User: What is the target, and where does the binder sit?

Model: It is a SurA N-terminal domain-containing protein from Actinomycetota, possibly just one domain of it. The binder, a nanobody, sits against several helices and neighbouring loops. All structures and binding effects here are computed estimates, which only experiments could confirm.

User: Here is the target: MSAVAVVGALAGCSAKPGVAATVNGQEISTQEVATTISDFEPLSGDIAASAVLNELVLEPIYLKVAEKYDVAVSVDDAKSAIASAFEGQTTIPDSAGTIAIARFELTANKISESTDASAIAEEIAAELKAASISVNPRFGTFDPETASVTSVVTSPTTPAWQFATATPTATATPTQ

And the starting nanobody: EVQLVESGGGLVQAGGSLRLSCVASGISLFRIDMAWYRQPPGNERDWVATIELGDIDYADSVKGRFTVSRDNAKNTLYLQMNSLEPEDTATYYCWDEFFSIWGQGTLVTVSS

A model of the two together, with the target as the first chain:
Amino acid sequence: MSAVAVVGALAGCSAKPGVAATVNGQEISTQEVATTISDFEPLSGDIAASAVLNELVLEPIYLKVAEKYDVAVSVDDAKSAIASAFEGQTTIPDSAGTIAIARFELTANKISESTDASAIAEEIAAELKAASISVNPRFGTFDPETASVTSVVTSPTTPAWQFATATPTATATPTQ
Amino acid sequence: EVQLVESGGGLVQAGGSLRLSCVASGISLFRIDMAWYRQPPGNERDWVATIELGDIDYADSVKGRFTVSRDNAKNTLYLQMNSLEPEDTATYYCWDEFFSIWGQGTLVTVSS
């Protein structure tokens, strides 16, 4: 009986159950993504898992560089921004994912206002290129050739419309 | 509730200028990835410009005539439109990538 050992742990296997992405060996759980989506629901309705995951992946990369330049936003300032954004809501979220999103957004703004903005962006791009990133394809697409400092995890093609057009006789645009 | 509200549209003669505003409420978004789109009458929505962490890209048809800027203190994204042409007639929308939301739009009409 020939038993062919299946090398089921081959490089490039799909992500582990319960893991949405990894960044330099650190796991972002599917539960963290789901909790973050739920936290934002009262403000905006259902946000895309890929949008949440994109910012959760970028946050540690941004914070690493921003701390070197003293432009990183503190957890406490992120919590204050969350409290302000959720003013009037029954519950103010305090989940790690929601704090990370707010911290990332505030830090990115502080970077954009810095006199060192170009240098910081170049270092973030270098850190992104050097980072070991994997993304569960259920949550989005990661392509290191097209990744940018603001877009690492992408969703399926964005719908081309939000309003109905005239009667559908439009010719499709050729693609390369 | 997070909302985007565009304003500043109106009727303007060819060669004229308008400045559009997009005000965000809720989490200020502290936004790093936003865009302007437009929908000409009877047509699909077309990309106009994107701002990403200090980088601004424009559609070829508006490059050199349109300028994007933002004011973080007012939580506002701007589109300055100069040298307007009748082909610029459209409803203009701003877009936030993270929330995947559109504003309600503001109509720009450019007369010959």

How should I read the positions?

Model: Numbering is sequential along each chain, without an antibody scheme. Edited residues are the binder's, and the residues they touch are the target's. Each round is compared with the parent sequence, the best design so far.

User: Round 1 makes L29K and D33Y in CDR1. Leu29 grazes Glu105, and Asp33 grazes Thr150. What happens?

Model: The modelled interaction gets weaker. No reliable pose emerges, so contacts cannot explain the loss.

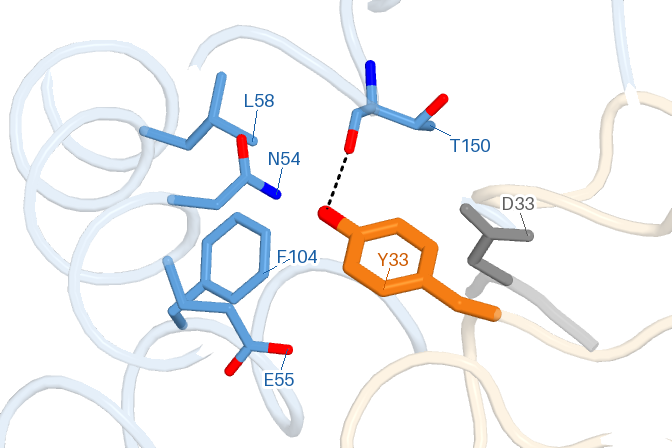
D33Y near target Glu55 and Thr150, with the old side chain gray, the new one orange and target residues blue. Throughout, dashed lines are the polar contacts of just the one model drawn; only those that persist from model to model count as bonds in the text.

User: Round 2 tries E52F and L53F in CDR2. Glu52 rests on Thr150, and Leu53 on Tyr62, Ala108 and Ile111.

Model: The variant is far inferior by the score, and its placement is uncertain. Two adjacent rings may crowd this patch.

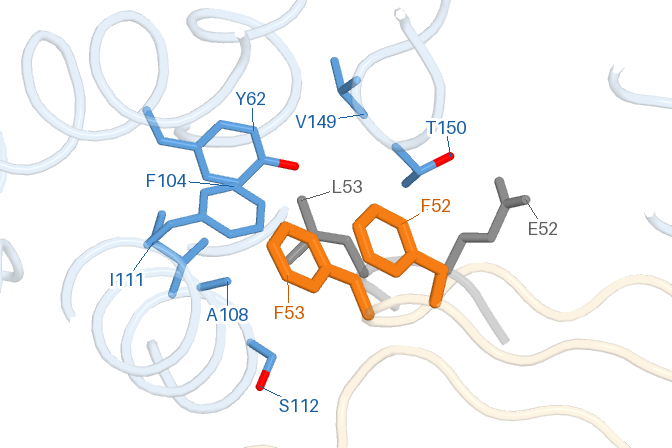
E52F and L53F near target Tyr62, Ile111 and Thr150.

User: Round 3 shrinks Leu29, beside Glu105, and Leu53, on that same patch, with L29V and L53A.

Model: It underperforms in silico, with no dependable pose. Alanine may be too short to cover the hydrophobic patch, though either edit could be responsible.

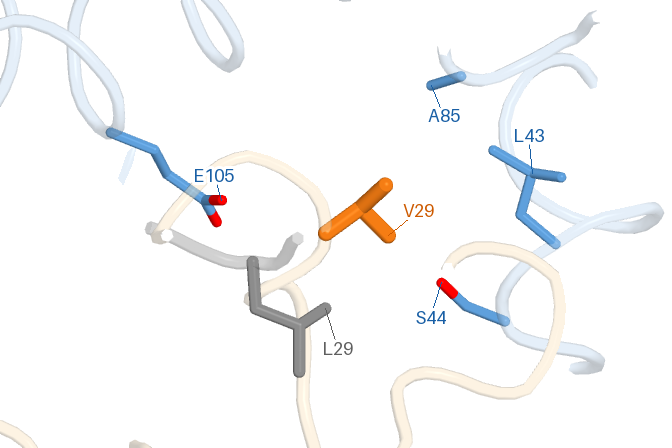
L29V near target Ala85 and Glu105.

User: Round 4 brings I27T and, in CDR3, F99P. Ile27 touches Leu43 and Ala85, while Phe99 touches Phe40 and Ser44.

Model: By the model, this is less likely to bind. It cannot be placed confidently; both edits remove hydrophobic surface, and proline may also distort the loop.

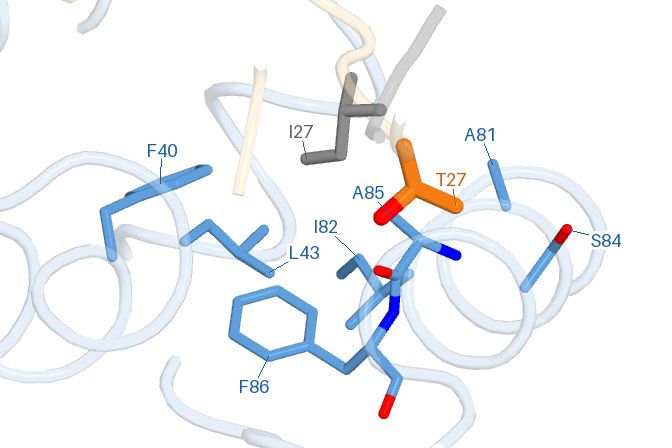
I27T near target Leu43 and Ala85, with the variant laid onto the earlier design's pose.

User: What about round 5, G54T in CDR2 and E97Y in CDR3? Neither old residue has a steady target contact.

Model: The modelled interaction gets much stronger, and this becomes the parent sequence. Thr54 packs against Ala117, while Tyr97 only brushes Ala51 and Thr167. In the shifted pose, binder Leu53 reaches Ala121 and binder Asn72 hydrogen-bonds to Ser112, though binder Phe30 leaves Glu105. Broader CDR2 packing may explain the gain, but neither edit is isolated.

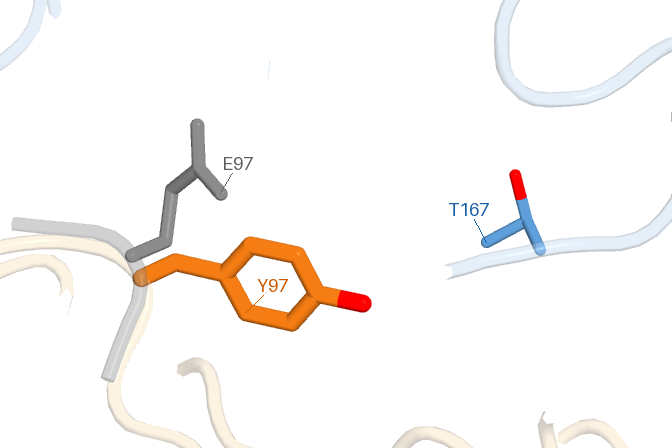
E97Y near target Thr167.

User: Round 6 makes D33N and F98I. Asp33 now hydrogen-bonds to Thr150, and Phe98 nestles among Ile47, Ala51, Val52, Glu55 and Ile101.

Model: It is predicted to bind far more weakly, and no convincing pose appears. Isoleucine may not fill that largely hydrophobic pocket as a ring does.

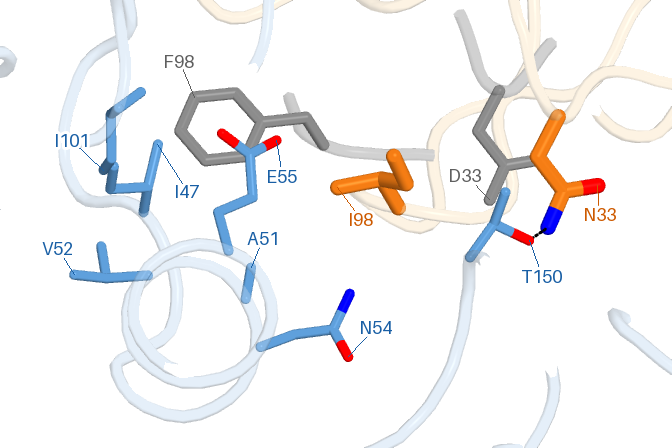
D33N and F98I near target Ile47, Val52, Ile101 and Thr150.

User: Round 7 tries I32L and F99T. Ile32 lies against Phe104 and Ala108, and Phe99 against Ser44.

Model: This one is inferior by the score. The pose moves: Leu32 keeps Ala108 but trades Phe104 for Thr150, which binder Glu52 stops packing against. Thr99 still meets Ser44. Poorer hydrophobic coverage is a possible cause.

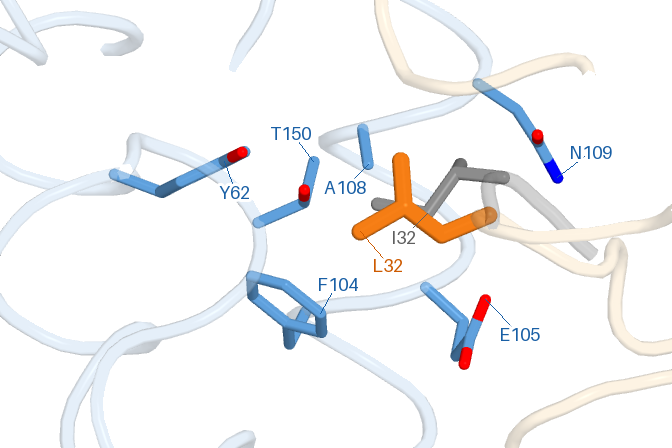
I32L near target Phe104, Ala108 and Thr150.

User: Round 8 combines D33T, at the Thr150 contact, with F98I in the pocket.

Model: It underperforms badly in silico, without a trustworthy pose. Two large losses now share F98I, which implicates the missing ring, although both also replace Asp33.

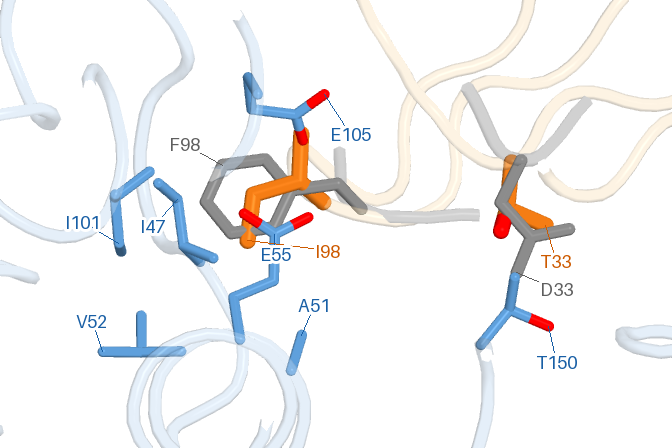
D33T and F98I near target Val52, Ile101 and Thr150.

User: Round 9 is S28N and E52W. Ser28 skims Ala81, Ser84 and Ala85; Glu52 hydrogen-bonds to Thr150.

Model: The predicted binding is weaker. Asn28 packs on Ser84, and Trp52 touches Thr150 without the hydrogen bond. Binder Leu53 loses Ala121 and binder Thr54 moves from Ala117 to Ser112, so the bulky ring may be displacing CDR2.

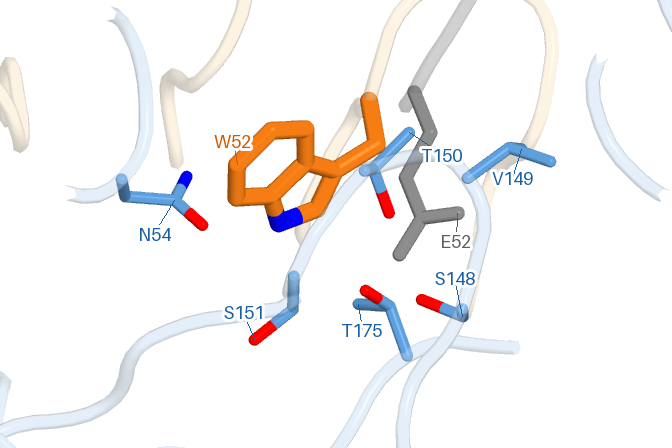
E52W near target Ser148, Val149 and Thr150.

User: Round 10 makes E52R and L53V. Glu52 bonds to Thr150, and Leu53 covers Tyr62, Ala108, Ile111, Ala121 and Val149.

Model: The prediction is about level, so the parent sequence stays. Arg52 keeps the hydrogen bond despite its opposite charge, and Val53 retains Tyr62, Ala108 and Ile111. Those contacts may matter more than charge or extra reach.

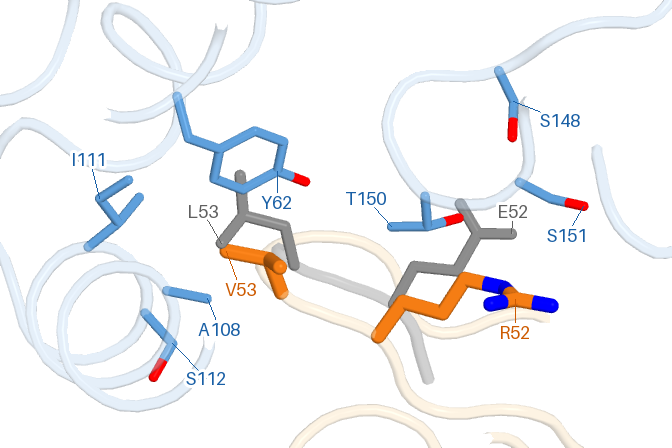
E52R and L53V near target Tyr62, Ile111 and Thr150.

User: Round 11 tries G26T and D33L. Gly26 lightly touches Leu43 and Ala85, and Asp33 bonds to Thr150.

Model: The modelled interaction is essentially unchanged, and neither edit is kept. Thr26 grazes Ala85, and Leu33 has no steady contact. The lost bond may be dispensable, or offset by new contacts, including one from binder Phe99's backbone to Ser44.

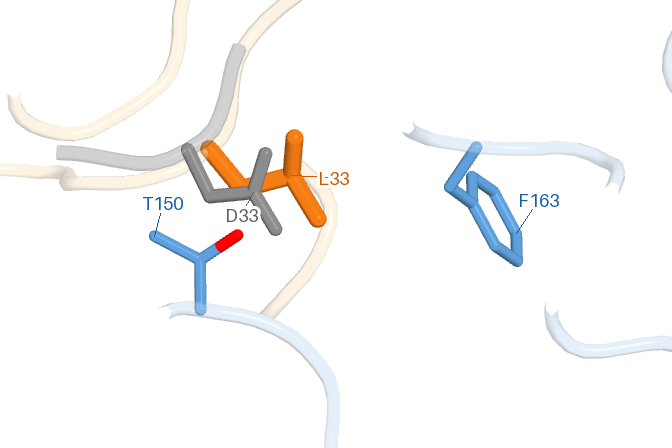
D33L near target Thr150 and Phe163.

User: Round 12 pairs L29Y with D33N. Leu29 now sits on Ala102 and Leu106, with Asp33 still bonded to Thr150.

Model: It outperforms in silico and becomes the parent sequence. Tyr29 packs against Glu105 and Leu106 and hydrogen-bonds to Glu105; a ring bearing a hydroxyl plausibly suits this mixed surface. Asn33 touches Thr150 without bonding. Elsewhere, binder Glu52 gains a bond to Ser148 and binder Asn72 loses its bond to Ser112, so credit is hard to assign.

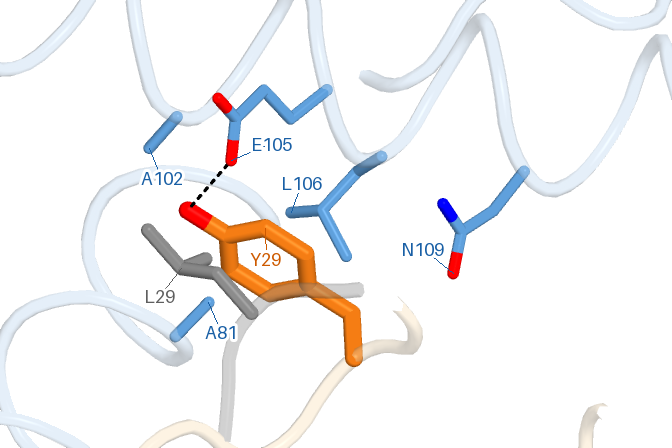
L29Y near target Glu105 and Leu106.

User: Round 13 makes F30W and, in CDR3, I101F. Phe30 contacts Asn109 and Glu113, its backbone bonding to Asn109. The binder's Ile101 just reaches Ser44.

Model: The model makes this less likely to bind. Trp30 merely brushes Glu105, Phe101 has no steady partner, and binder Tyr29 loses its Glu105 bond. The larger ring at 30 may push CDR1 away from Asn109.

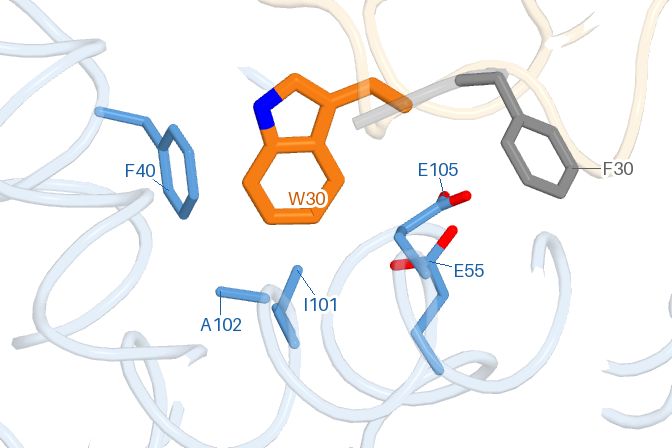
F30W near target Ala102 and Glu105, with the old binder laid onto the new pose.

User: Round 14 is Y29N and I101V. Tyr29 holds Glu105 and Leu106, and binder Ile101 grazes Ser44.

Model: The modelled interaction weakens. Asn29's backbone bonds to Asn109, binder Phe30 loses Asn109 and Glu113, and Val101 skims Thr175. Without the tyrosine ring, CDR1 seems to slip along the helix.

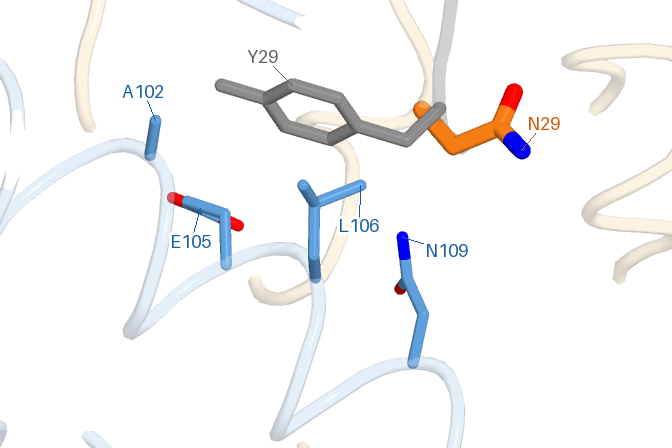
Y29N near target Glu105, Leu106 and Asn109.

User: Round 15 introduces F30P and I32P. Phe30 touches Asn109 and Glu113, and Ile32 touches Ala108 and Asn109.

Model: This is predicted to bind more tightly and becomes the parent sequence. Pro30 preserves the backbone bond to Asn109, and Pro32 packs against Glu105 and Ala108. Binder Ser28 gains hydrogen bonds to the backbone of Ala81 and Ala85, while binder Glu52 loses its Ser148 bond. Together, the prolines may stiffen CDR1 in a shape that fits.

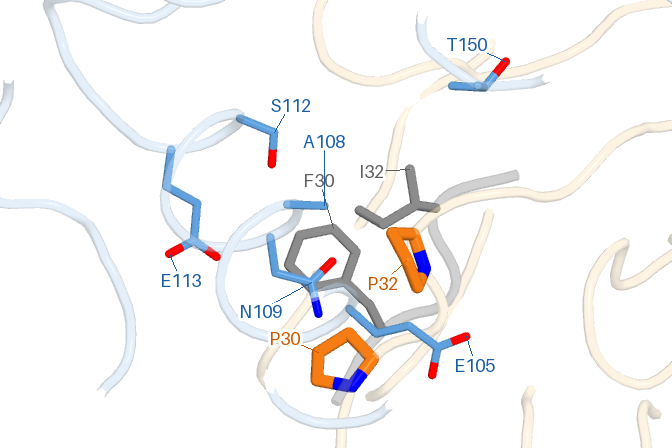
F30P and I32P near target Glu105, Ala108 and Asn109.

User: Round 16 tries I27V and F98Y. Ile27 barely meets Leu43 and Ala85; Phe98 fills its pocket, Phe40 included.

Model: The result is far inferior by the score. Val27 loses its faint contacts, and Tyr98 touches the same residues as before, so contacts explain little. Burying a hydroxyl in a mostly hydrophobic pocket could be costly.

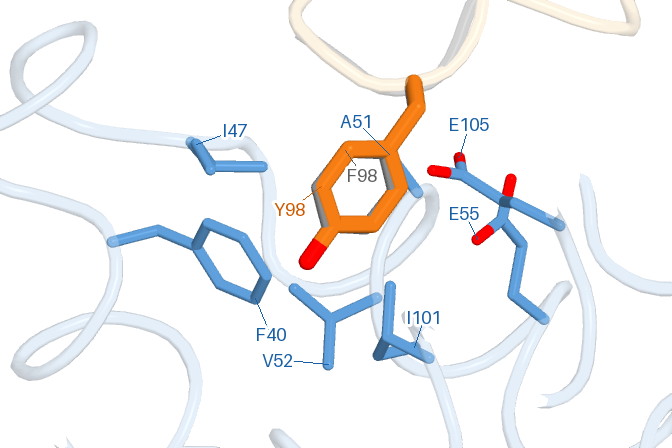
F98Y near target Phe40, Ile47, Val52 and Ile101.

User: Round 17 makes S28N and T54L. Ser28 bonds to the backbone of Ala81 and Ala85, and Thr54 rests on Ala117 and Ala121.

Model: It underperforms in silico. Asn28 exchanges those backbone bonds for one to Ser84, and Leu54 swaps Ala121 for Ser112. Both spots may prefer short side chains.

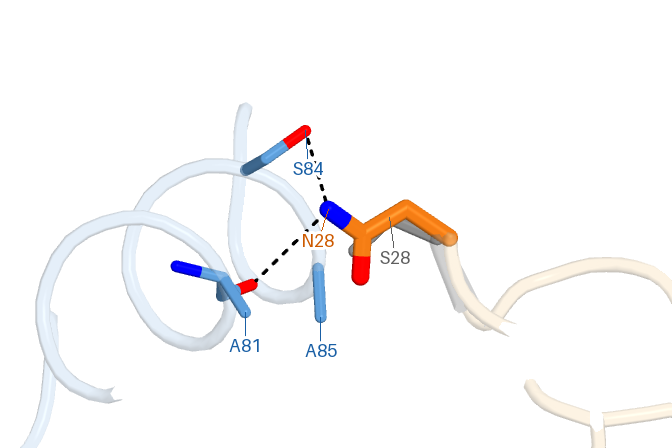
S28N near target Ala81, Ser84 and Ala85.

User: Round 18 is D55S and Y97E. Asp55 has no steady contact, and Tyr97 grazes Ala51.

Model: By the model, it is about as likely to bind, and the parent sequence stays. Ser55 finds no steady partner, and Glu97 brushes Thr150. This hints that Thr54 mattered more in round 5, though the surrounding sequence now differs.

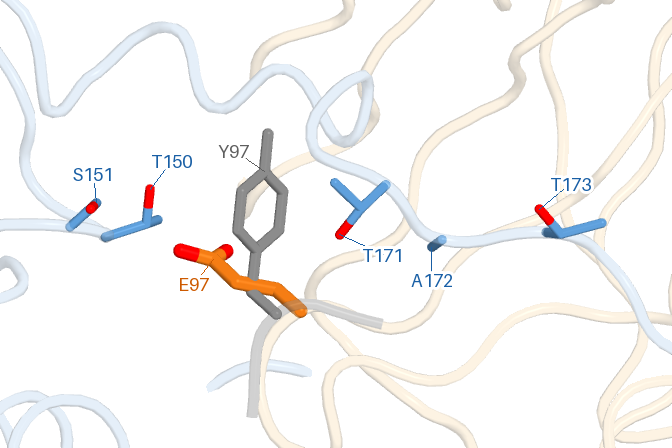
Y97E near target Thr150 and Thr173.

User: Which design is best overall?

Model: The round 15 design, carrying L29Y, F30P, I32P, D33N, G54T and E97Y. It is predicted to bind far more tightly than the start, with a confidently modelled interface.

Its sequence is: EVQLVESGGGLVQAGGSLRLSCVASGISYPRPNMAWYRQPPGNERDWVATIELTDIDYADSVKGRFTVSRDNAKNTLYLQMNSLEPEDTATYYCWDYFFSIWGQGTLVTVSS

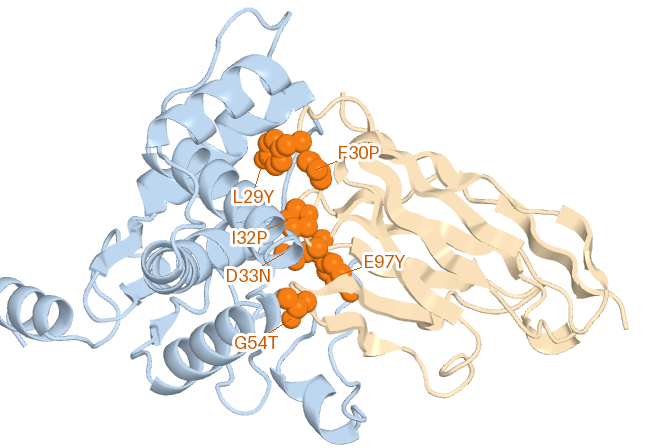
The final complex, with the target pale blue, the binder pale orange and side chains that differ from the start as orange spheres.

User: So what does this target want from a binder?

Model: With the caveat that edits came in pairs, the predictions favor phenylalanine at binder position 98, in the pocket around target Phe40, Ile47, Val52 and Ile101, with binder Phe99 alongside.

In CDR1, they favor a small hydroxyl side chain at 28 for the target's backbone, tyrosine at 29 against target Glu105 and Leu106, and prolines at 30 and 32, preserving the backbone bond to target Asn109. Binder Arg31 adds a salt bridge to Glu105, though no round tests it.

In CDR2, they favor a hydrogen-bonding side chain of either charge at 52, leucine or valine at 53 against target Tyr62, Ala108 and Ile111, and a compact threonine at 54. Binder positions 33, 55 and 97 look more forgiving.

The predictions argue against isoleucine or tyrosine at 98, proline or threonine at 99, asparagine at 28, tryptophan at 30, and aromatic rings at 52 or 53.